The target is the ribosome maturation factor RimP from Ignavibacteriota, or possibly one domain of it. The site is a patch where helical surfaces meet neighbouring loops and a short stretch of strand. The binder is a 126-residue nanobody.

Target sequence: MEKEILKQEIDSIVSQEGFFLIEFILRGDKKQRIIEVYIDGKEAVTSSVCAELSRIIKDKIESEQLIDSNYRLDVSSPGIERPLKFLEQYHKHINRNFEVHYKAGDEKRKIEGKLIRIDGDKLIFEVKPKSAKVPDEYEINFKDINKAKVLISF

Starting nanobody: QVQLVESGGGPVEAGGSLRLSCAASGRTSSIRHLAWFRQAPGKEREFLSVLNLRIGFISIADSVKGRFTMSRDPAKITVYLQMNGLKPEDTAVYYCAAASAIKILFDQYVLESADWGQGTQVTVSS

The two are predicted to dock like this:
Amino acid sequence: MEKEILKQEIDSIVSQEGFFLIEFILRGDKKQRIIEVYIDGKEAVTSSVCAELSRIIKDKIESEQLIDSNYRLDVSSPGIERPLKFLEQYHKHINRNFEVHYKAGDEKRKIEGKLIRIDGDKLIFEVKPKSAKVPDEYEINFKDINKAKVLISF
Amino acid sequence: QVQLVESGGGPVEAGGSLRLSCAASGRTSSIRHLAWFRQAPGKEREFLSVLNLRIGFISIADSVKGRFTMSRDPAKITVYLQMNGLKPEDTAVYYCAAASAIKILFDQYVLESADWGQGTQVTVSS
Repeated sequence: MEKEILKQEIDSIVSQEGFFLIEFILRGDKKQRIIEVYIDGKEAVTSSVCAELSRIIKDKIESEQLIDSNYRLDVSSPGIERPLKFLEQYHKHINRNFEVHYKAGDEKRKIEGKLIRIDGDKLIFEVKPKSAKVPDEYEINFKDINKAKVLISF
Repeated sequence: QVQLVESGGGPVEAGGSLRLSCAASGRTSSIRHLAWFRQAPGKEREFLSVLNLRIGFISIADSVKGRFTMSRDPAKITVYLQMNGLKPEDTAVYYCAAASAIKILFDQYVLESADWGQGTQVTVSS
């Protein structure tokens, strides 16, 4: 009950400010609760954005007394290595290399390729076979992706 | 309940620059987002940029990134759209919009319950 209401209010705040909630964790004990909020957006999320969202969320928690114990609020963005969850997260990673696991009909497949554009709910990846002079383009529907993560260049 | 007035439009030669401004008045305390859109003849209204007033976050549409920039007057509810390297395809009516909430839909921001200005015409000649 308390967790569900708190999550709903935080999700609403984050969404209305133009971001989206990636994960919500409420932990700790009766003496001190720990609220962990992971957010993302169309653009990269800076520490300044996280600080301002923390202040907005804290103001709401206290004005509506959403939690009746001492608490700590941590607002952050997920690490780049974390698999993407929402289609909207992909946009800022155009021209980045990905490892993508997806379904093609009944088959599970995997590619490593560069995200070169997004067309509605379709993601277009460029894969260059070792023997090819021209890269292949793979069009993958977002709904068919099981897991996709950005590959960090060394 | 929010009134928005755009200005700074007009004719300009290709490669030229214009600076649009949008002044908000009325019940401005509820404004969280100010945005620029444009609409060319026979086309749908196109998102250009948005500013989150409380956070200070700005996002620019990829189609104009590098040529257009958005800014604000820190002393008042006025935002600007600086348009450089203008092309004939930039010819459109440019609108300012104000909203208390937005969403991300695919690669764009979508305003909820927005108030719109009347627009200012930009015409880019070749």

All structures and outcomes here were computed, and none was measured in an assay. Numbering runs sequentially along each chain, without an antibody scheme. Each round mutated the parent, the best nanobody so far.

Round 1 tested L105V in CDR3, where the leucine only grazed the target's E88. Predicted affinity after the mutation stood below the parent's. The variant could not be placed on the target with confidence, which so marginal a contact does not explain.

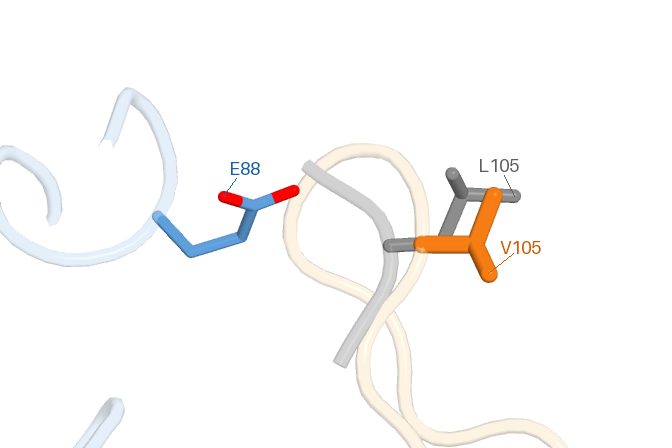
L105V beside the target's E88, with the old side chain in gray, the new one in orange and target residues in blue. The close-ups each come from a single predicted structure, whose polar contacts are dashed; the text goes by what most predictions agree on, which may be fewer bonds.

Round 2 tested R54M in CDR2. The arginine lay against the target's I56 and formed a salt bridge with D59, close to the like-charged R55. In the model, binding was impaired, and no reliable pose emerged. Methionine keeps a long, flexible chain but no charge, so the charge probably mattered.

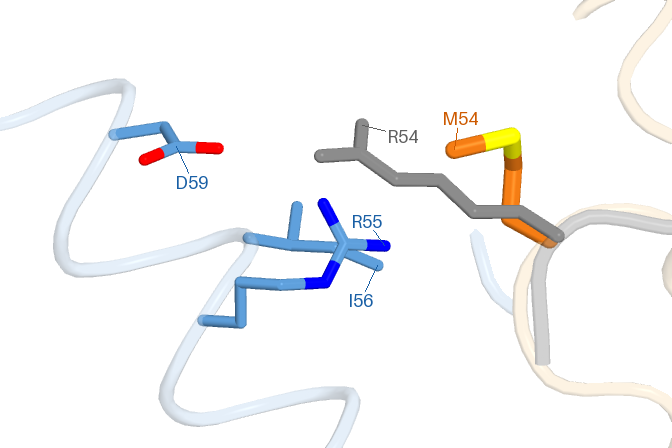
R54M with the target's R55, I56 and D59.

In round 3, Y109D replaced a CDR3 tyrosine that rested on the target's K42. This tended to worsen predicted binding and left the pose uncertain. Although aspartate could pair with lysine, a broad ring against the lysine's chain may have been more useful.

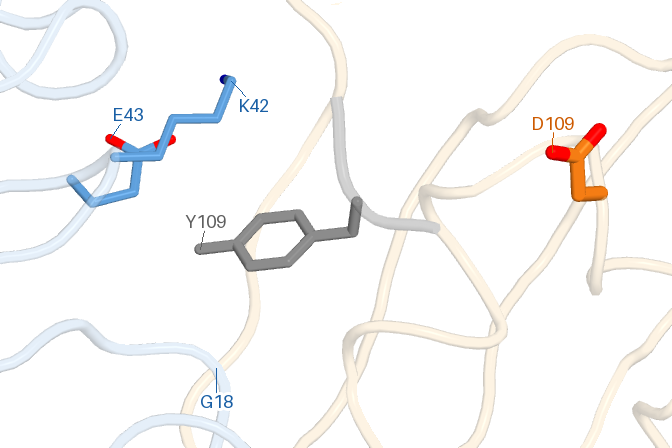
Y109D laid onto the parent's pose, with the target's G18, K42 and E43.

Round 4 made I55T in CDR2, where the isoleucine nestled among the target's E17, V49, E52, L53 and I56. The variant was predicted to stick less well than the parent, with no dependable placement. Smaller and more polar, threonine probably suited this largely hydrophobic pocket poorly.

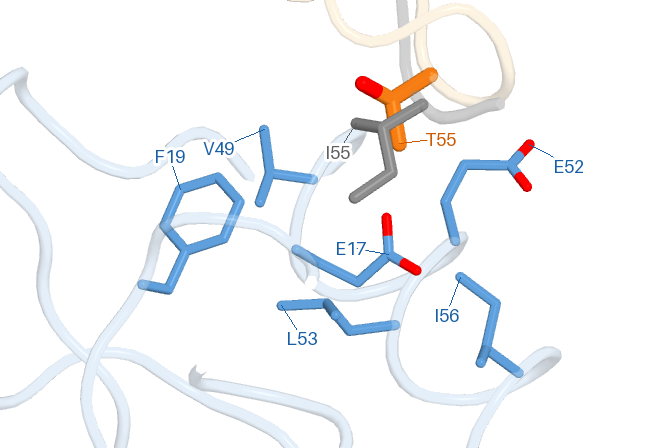
I55T laid onto the parent's pose, with the target's E17, F19, V49, E52, L53 and I56.

Round 5 made F57G, removing a CDR2 ring that lay against the target's F19 and E43. According to the model, this likely diminished binding, and the complex was no longer well defined. Glycine offers no aromatic packing and may also have loosened the loop.

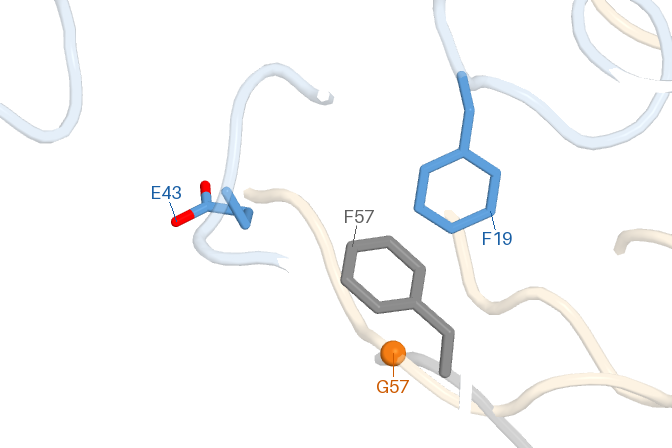
F57G with the target's F19 and E43.

Round 6 combined A101Y/I104K/F106N in CDR3. A101 had touched the target's Q16, and I104 its F20, K42 and E88. F106 had rested on L87 and G120, with a backbone hydrogen bond to E88. Computed affinity fell below the parent's, without a trustworthy pose. Crowding, added charge or lost packing could each have contributed, and the parent stayed unchanged.

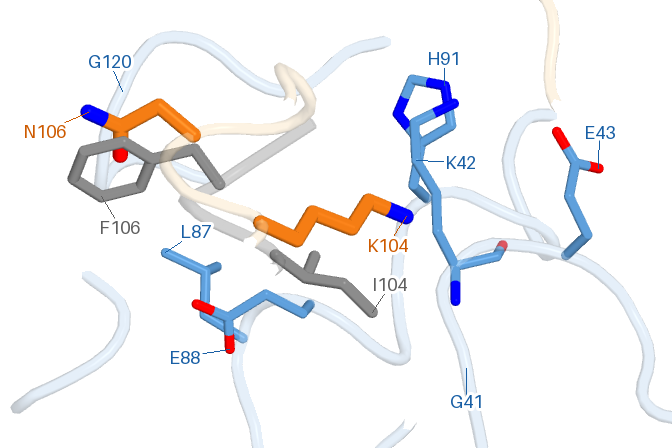
I104K and F106N laid onto the parent's pose, with the target's G41, K42, E43, L87, E88, H91 and G120.

Round 7 tried L105D, at the leucine that skimmed the target's E88. Predicted binding was essentially unchanged, and the parent was kept. Aspartate also hardly reached E88, while the binder's D62 gained a salt bridge with the target's K42. Leucine was evidently not required, though the contacts do not show why aspartate fared better than valine.

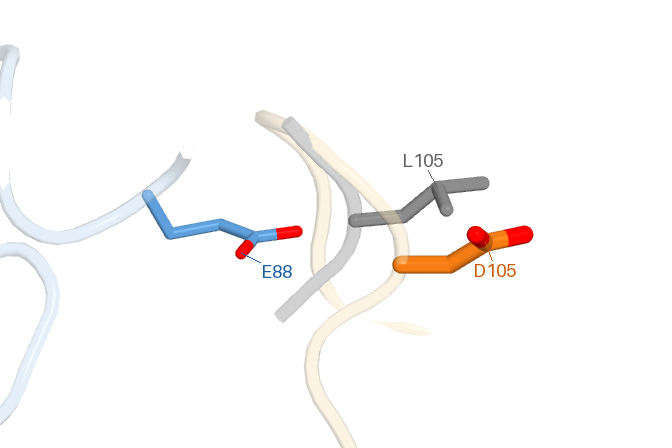
L105D beside the target's E88.

Round 8 brought I102A, shortening a CDR3 side chain that sat on the target's G18. This greatly improved modelled binding, and the variant became the parent. The backbone of A102 now hydrogen-bonded to the backbones of the target's Q16 and G18, and the binder's K103 settled against S15 and Q16. The smaller residue probably let the main chains approach, outweighing packing lost at the binder's F106, D107 and Y109.

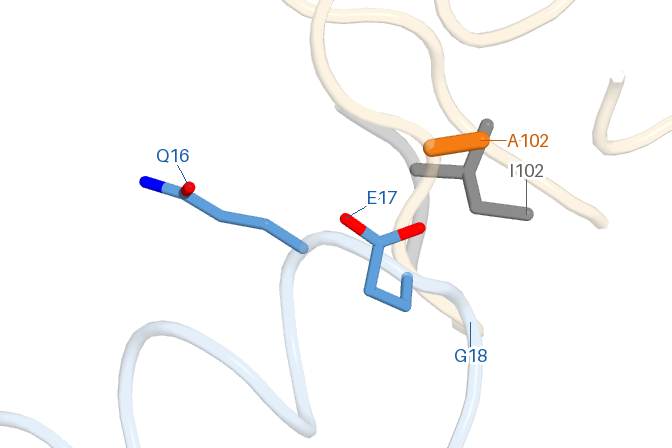
I102A with the target's Q16, E17 and G18.

Round 9 combined R32G/S59L/L105R, one mutation in each CDR. R32 had formed a salt bridge with the target's E17, S59 had hydrogen-bonded to E43, and L105 had brushed E88. The variant was expected to stick less well than the parent. G32 made no lasting contact, L59 merely leaned on E43, and R105 remained peripheral. The binder's R54 also switched from D59 to E17. Lost polar bonds are a plausible cause, but no mutation can be singled out.

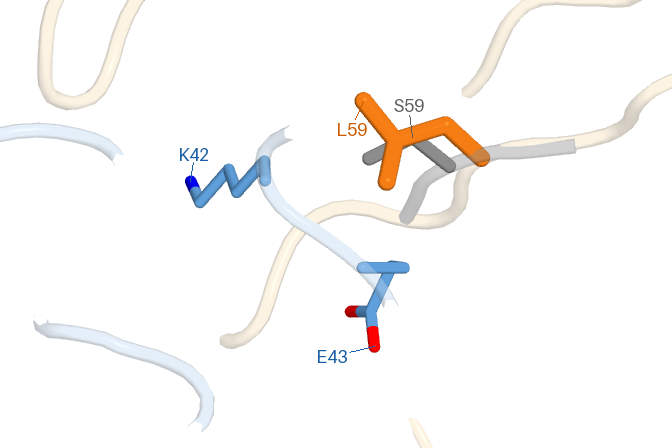
S59L with the target's K42 and E43.

Round 10 tested S100E, at a CDR3 serine on the fringe of the target's Q16. The model suggested little effect on binding, so the parent remained. Glutamate found no new partner, and the binder's H33 lost its hydrogen bond to the Q16 backbone.

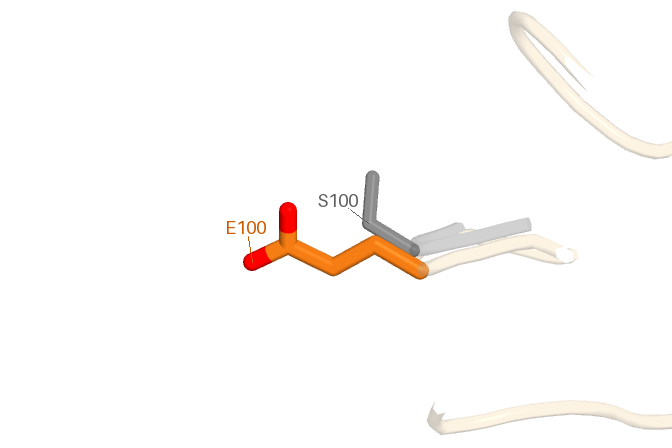
S100E, with no target residue close enough to be drawn.

Round 11 made H33F in CDR1, where the histidine hydrogen-bonded to the target's Q16 backbone and lay against E17. Predicted affinity stood below the parent's. Phenylalanine touched both residues but could not form the hydrogen bond. That bond had also vanished in round 10 at no clear cost, so other losses may have contributed: the binder's R54 left the target's D59, and K103 left Q16.

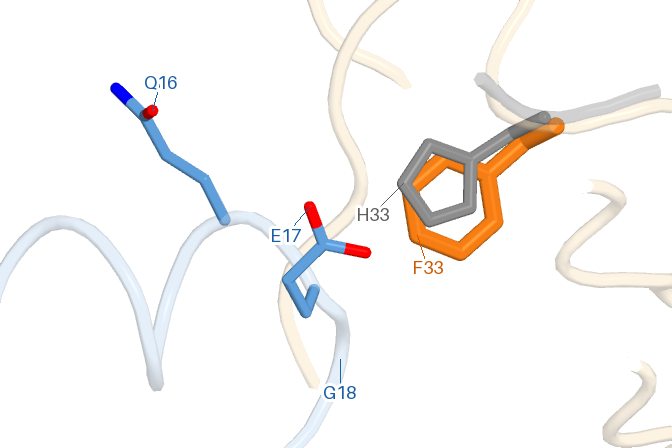
H33F with the target's Q16, E17 and G18.

Round 12 tested F106G in CDR3. In this parent, the phenylalanine's only steady contact was a backbone hydrogen bond to the target's E88. Computed binding improved, and the mutation was carried forward. Glycine scarcely reached E88, but the binder's R54 gained a salt bridge with the target's E52, and S59 drew against E43. Shedding an idle ring may have let the nanobody seat itself better.

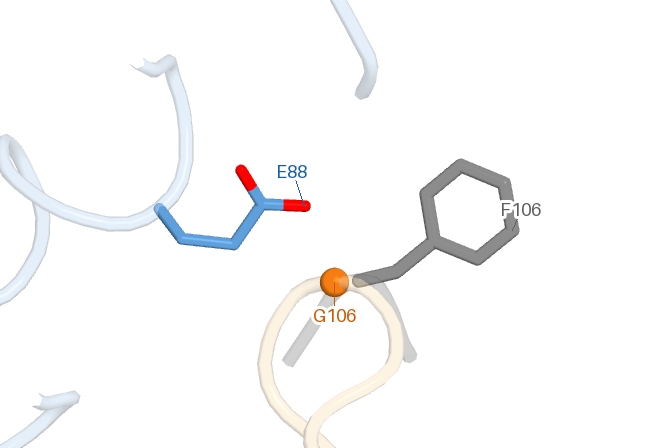
F106G beside the target's E88.

In round 13, D107E lengthened a CDR3 side chain that lightly touched the target's K42 and H91. This tended to leave predicted binding alone and was not adopted. Glutamate rested on H91, but that contact apparently added little.

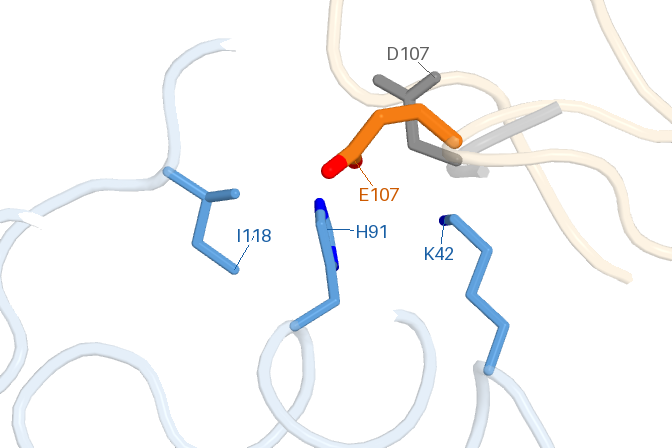
D107E with the target's K42, H91 and I118.

Round 14 made N52Y in CDR2, where the asparagine hydrogen-bonded to both the backbone and the side chain of the target's E17. The variant was predicted to stick far less well than the parent, and no credible pose was found. Tyrosine was probably too bulky to reproduce the small amide's close-range bonds.

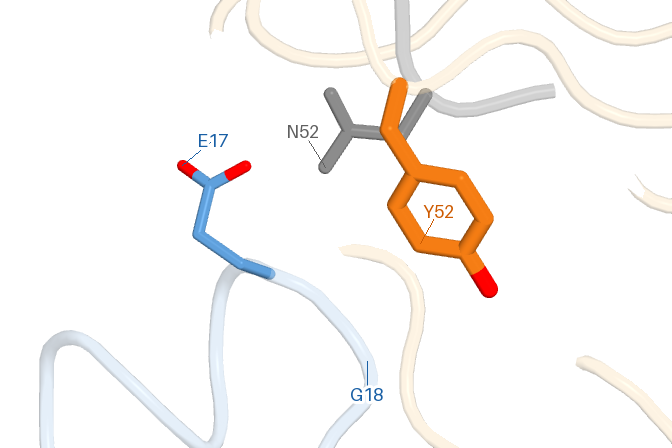
N52Y with the target's E17 and G18.

Round 15 combined A101G/I104D/A114P in CDR3. A101 had rested on the target's Q16 and I104 on G18, F19, F20 and E88, while A114 had no steady contact. By the model's account, the set likely enhanced binding, and it became the parent. D104 lay along the target's G18, F19, F20, G41 and K42 and hydrogen-bonded to the K42 backbone. G101 only skirted Q16, and P114 stayed clear of the target.

The binder's S59 and S100 gained hydrogen bonds to K42 and Q16 respectively, and R54 traded E52 for E17. Meanwhile, K65 lost its salt bridge with the target's E43, and A102 its bond to G18. Better backbone pairing could explain the gain, but the three mutations were not tested separately.

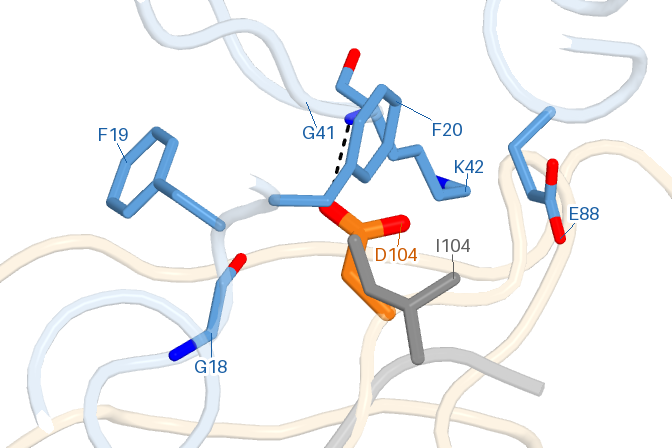
I104D with the target's G18, F19, F20, G41, K42 and E88.

Round 16 tested S59G in CDR2, where the serine hydrogen-bonded to the target's K42 and E43 and lay against E43. Predicted affinity dropped far below the parent's. Glycine hardly met either residue, and the binder's I60 lost its backbone bond to K42. New links from the binder's K65 to E43 and G106 to K42 did not compensate, suggesting that the serine hydroxyl helped anchor this loop of the target.

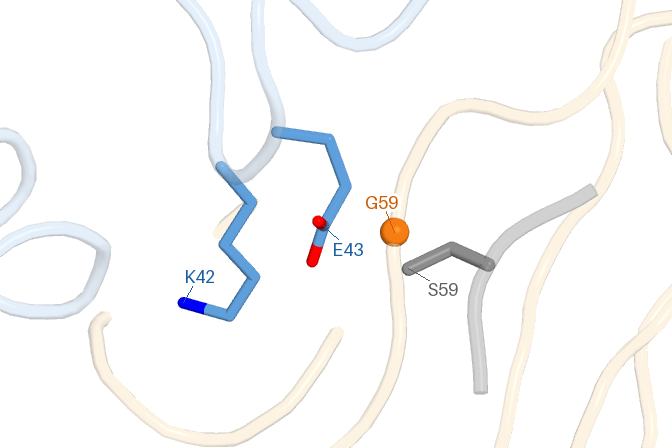
S59G with the target's K42 and E43.

The best design was the round 15 variant, carrying A101G/I102A/I104D/F106G/A114P. Its interface was modelled with confidence, and it was predicted to bind far better than the starting nanobody.

Final nanobody: QVQLVESGGGPVEAGGSLRLSCAASGRTSSIRHLAWFRQAPGKEREFLSVLNLRIGFISIADSVKGRFTMSRDPAKITVYLQMNGLKPEDTAVYYCAAASGAKDLGDQYVLESPDWGQGTQVTVSS

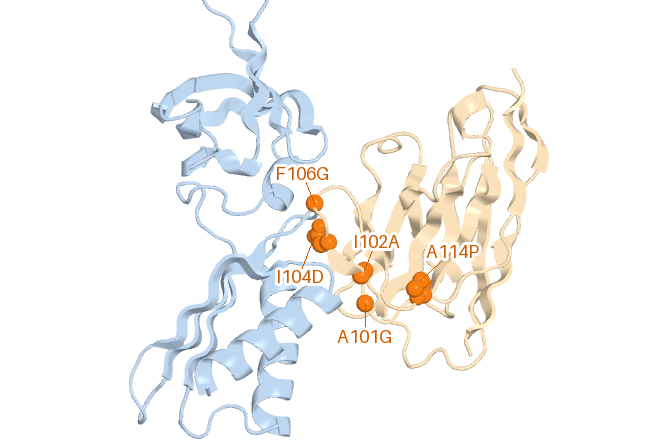
The whole final complex, with the target in pale blue, the binder in pale orange and side chains that differ from the start as orange spheres.

Against this target, the predictions favor a CDR2 that mixes small polar residues with hydrophobic ones. The binder's N52 bonds to the target's E17, and S59 to K42 and E43, while R54 supplies a positive charge among acidic neighbours. I55 fits against the target's V49 and L53, and F57 against F19. Outside CDR2, they favor the binder's H33 beside Q16 and E17, and Y109 against K42.

In CDR3, they favor small residues at 102 and 106, with 102 close enough to pair with the target's backbone. D104 beside the K42 backbone is supported only as part of a combination. Longer acidic side chains at 100 and 107 offered no predicted gain. The changes to avoid are bulk at 52 or 102, loss of the charge at 54 or the hydroxyl at 59, phenylalanine at 33, and shrinking the packing residues at 55, 57 and 109.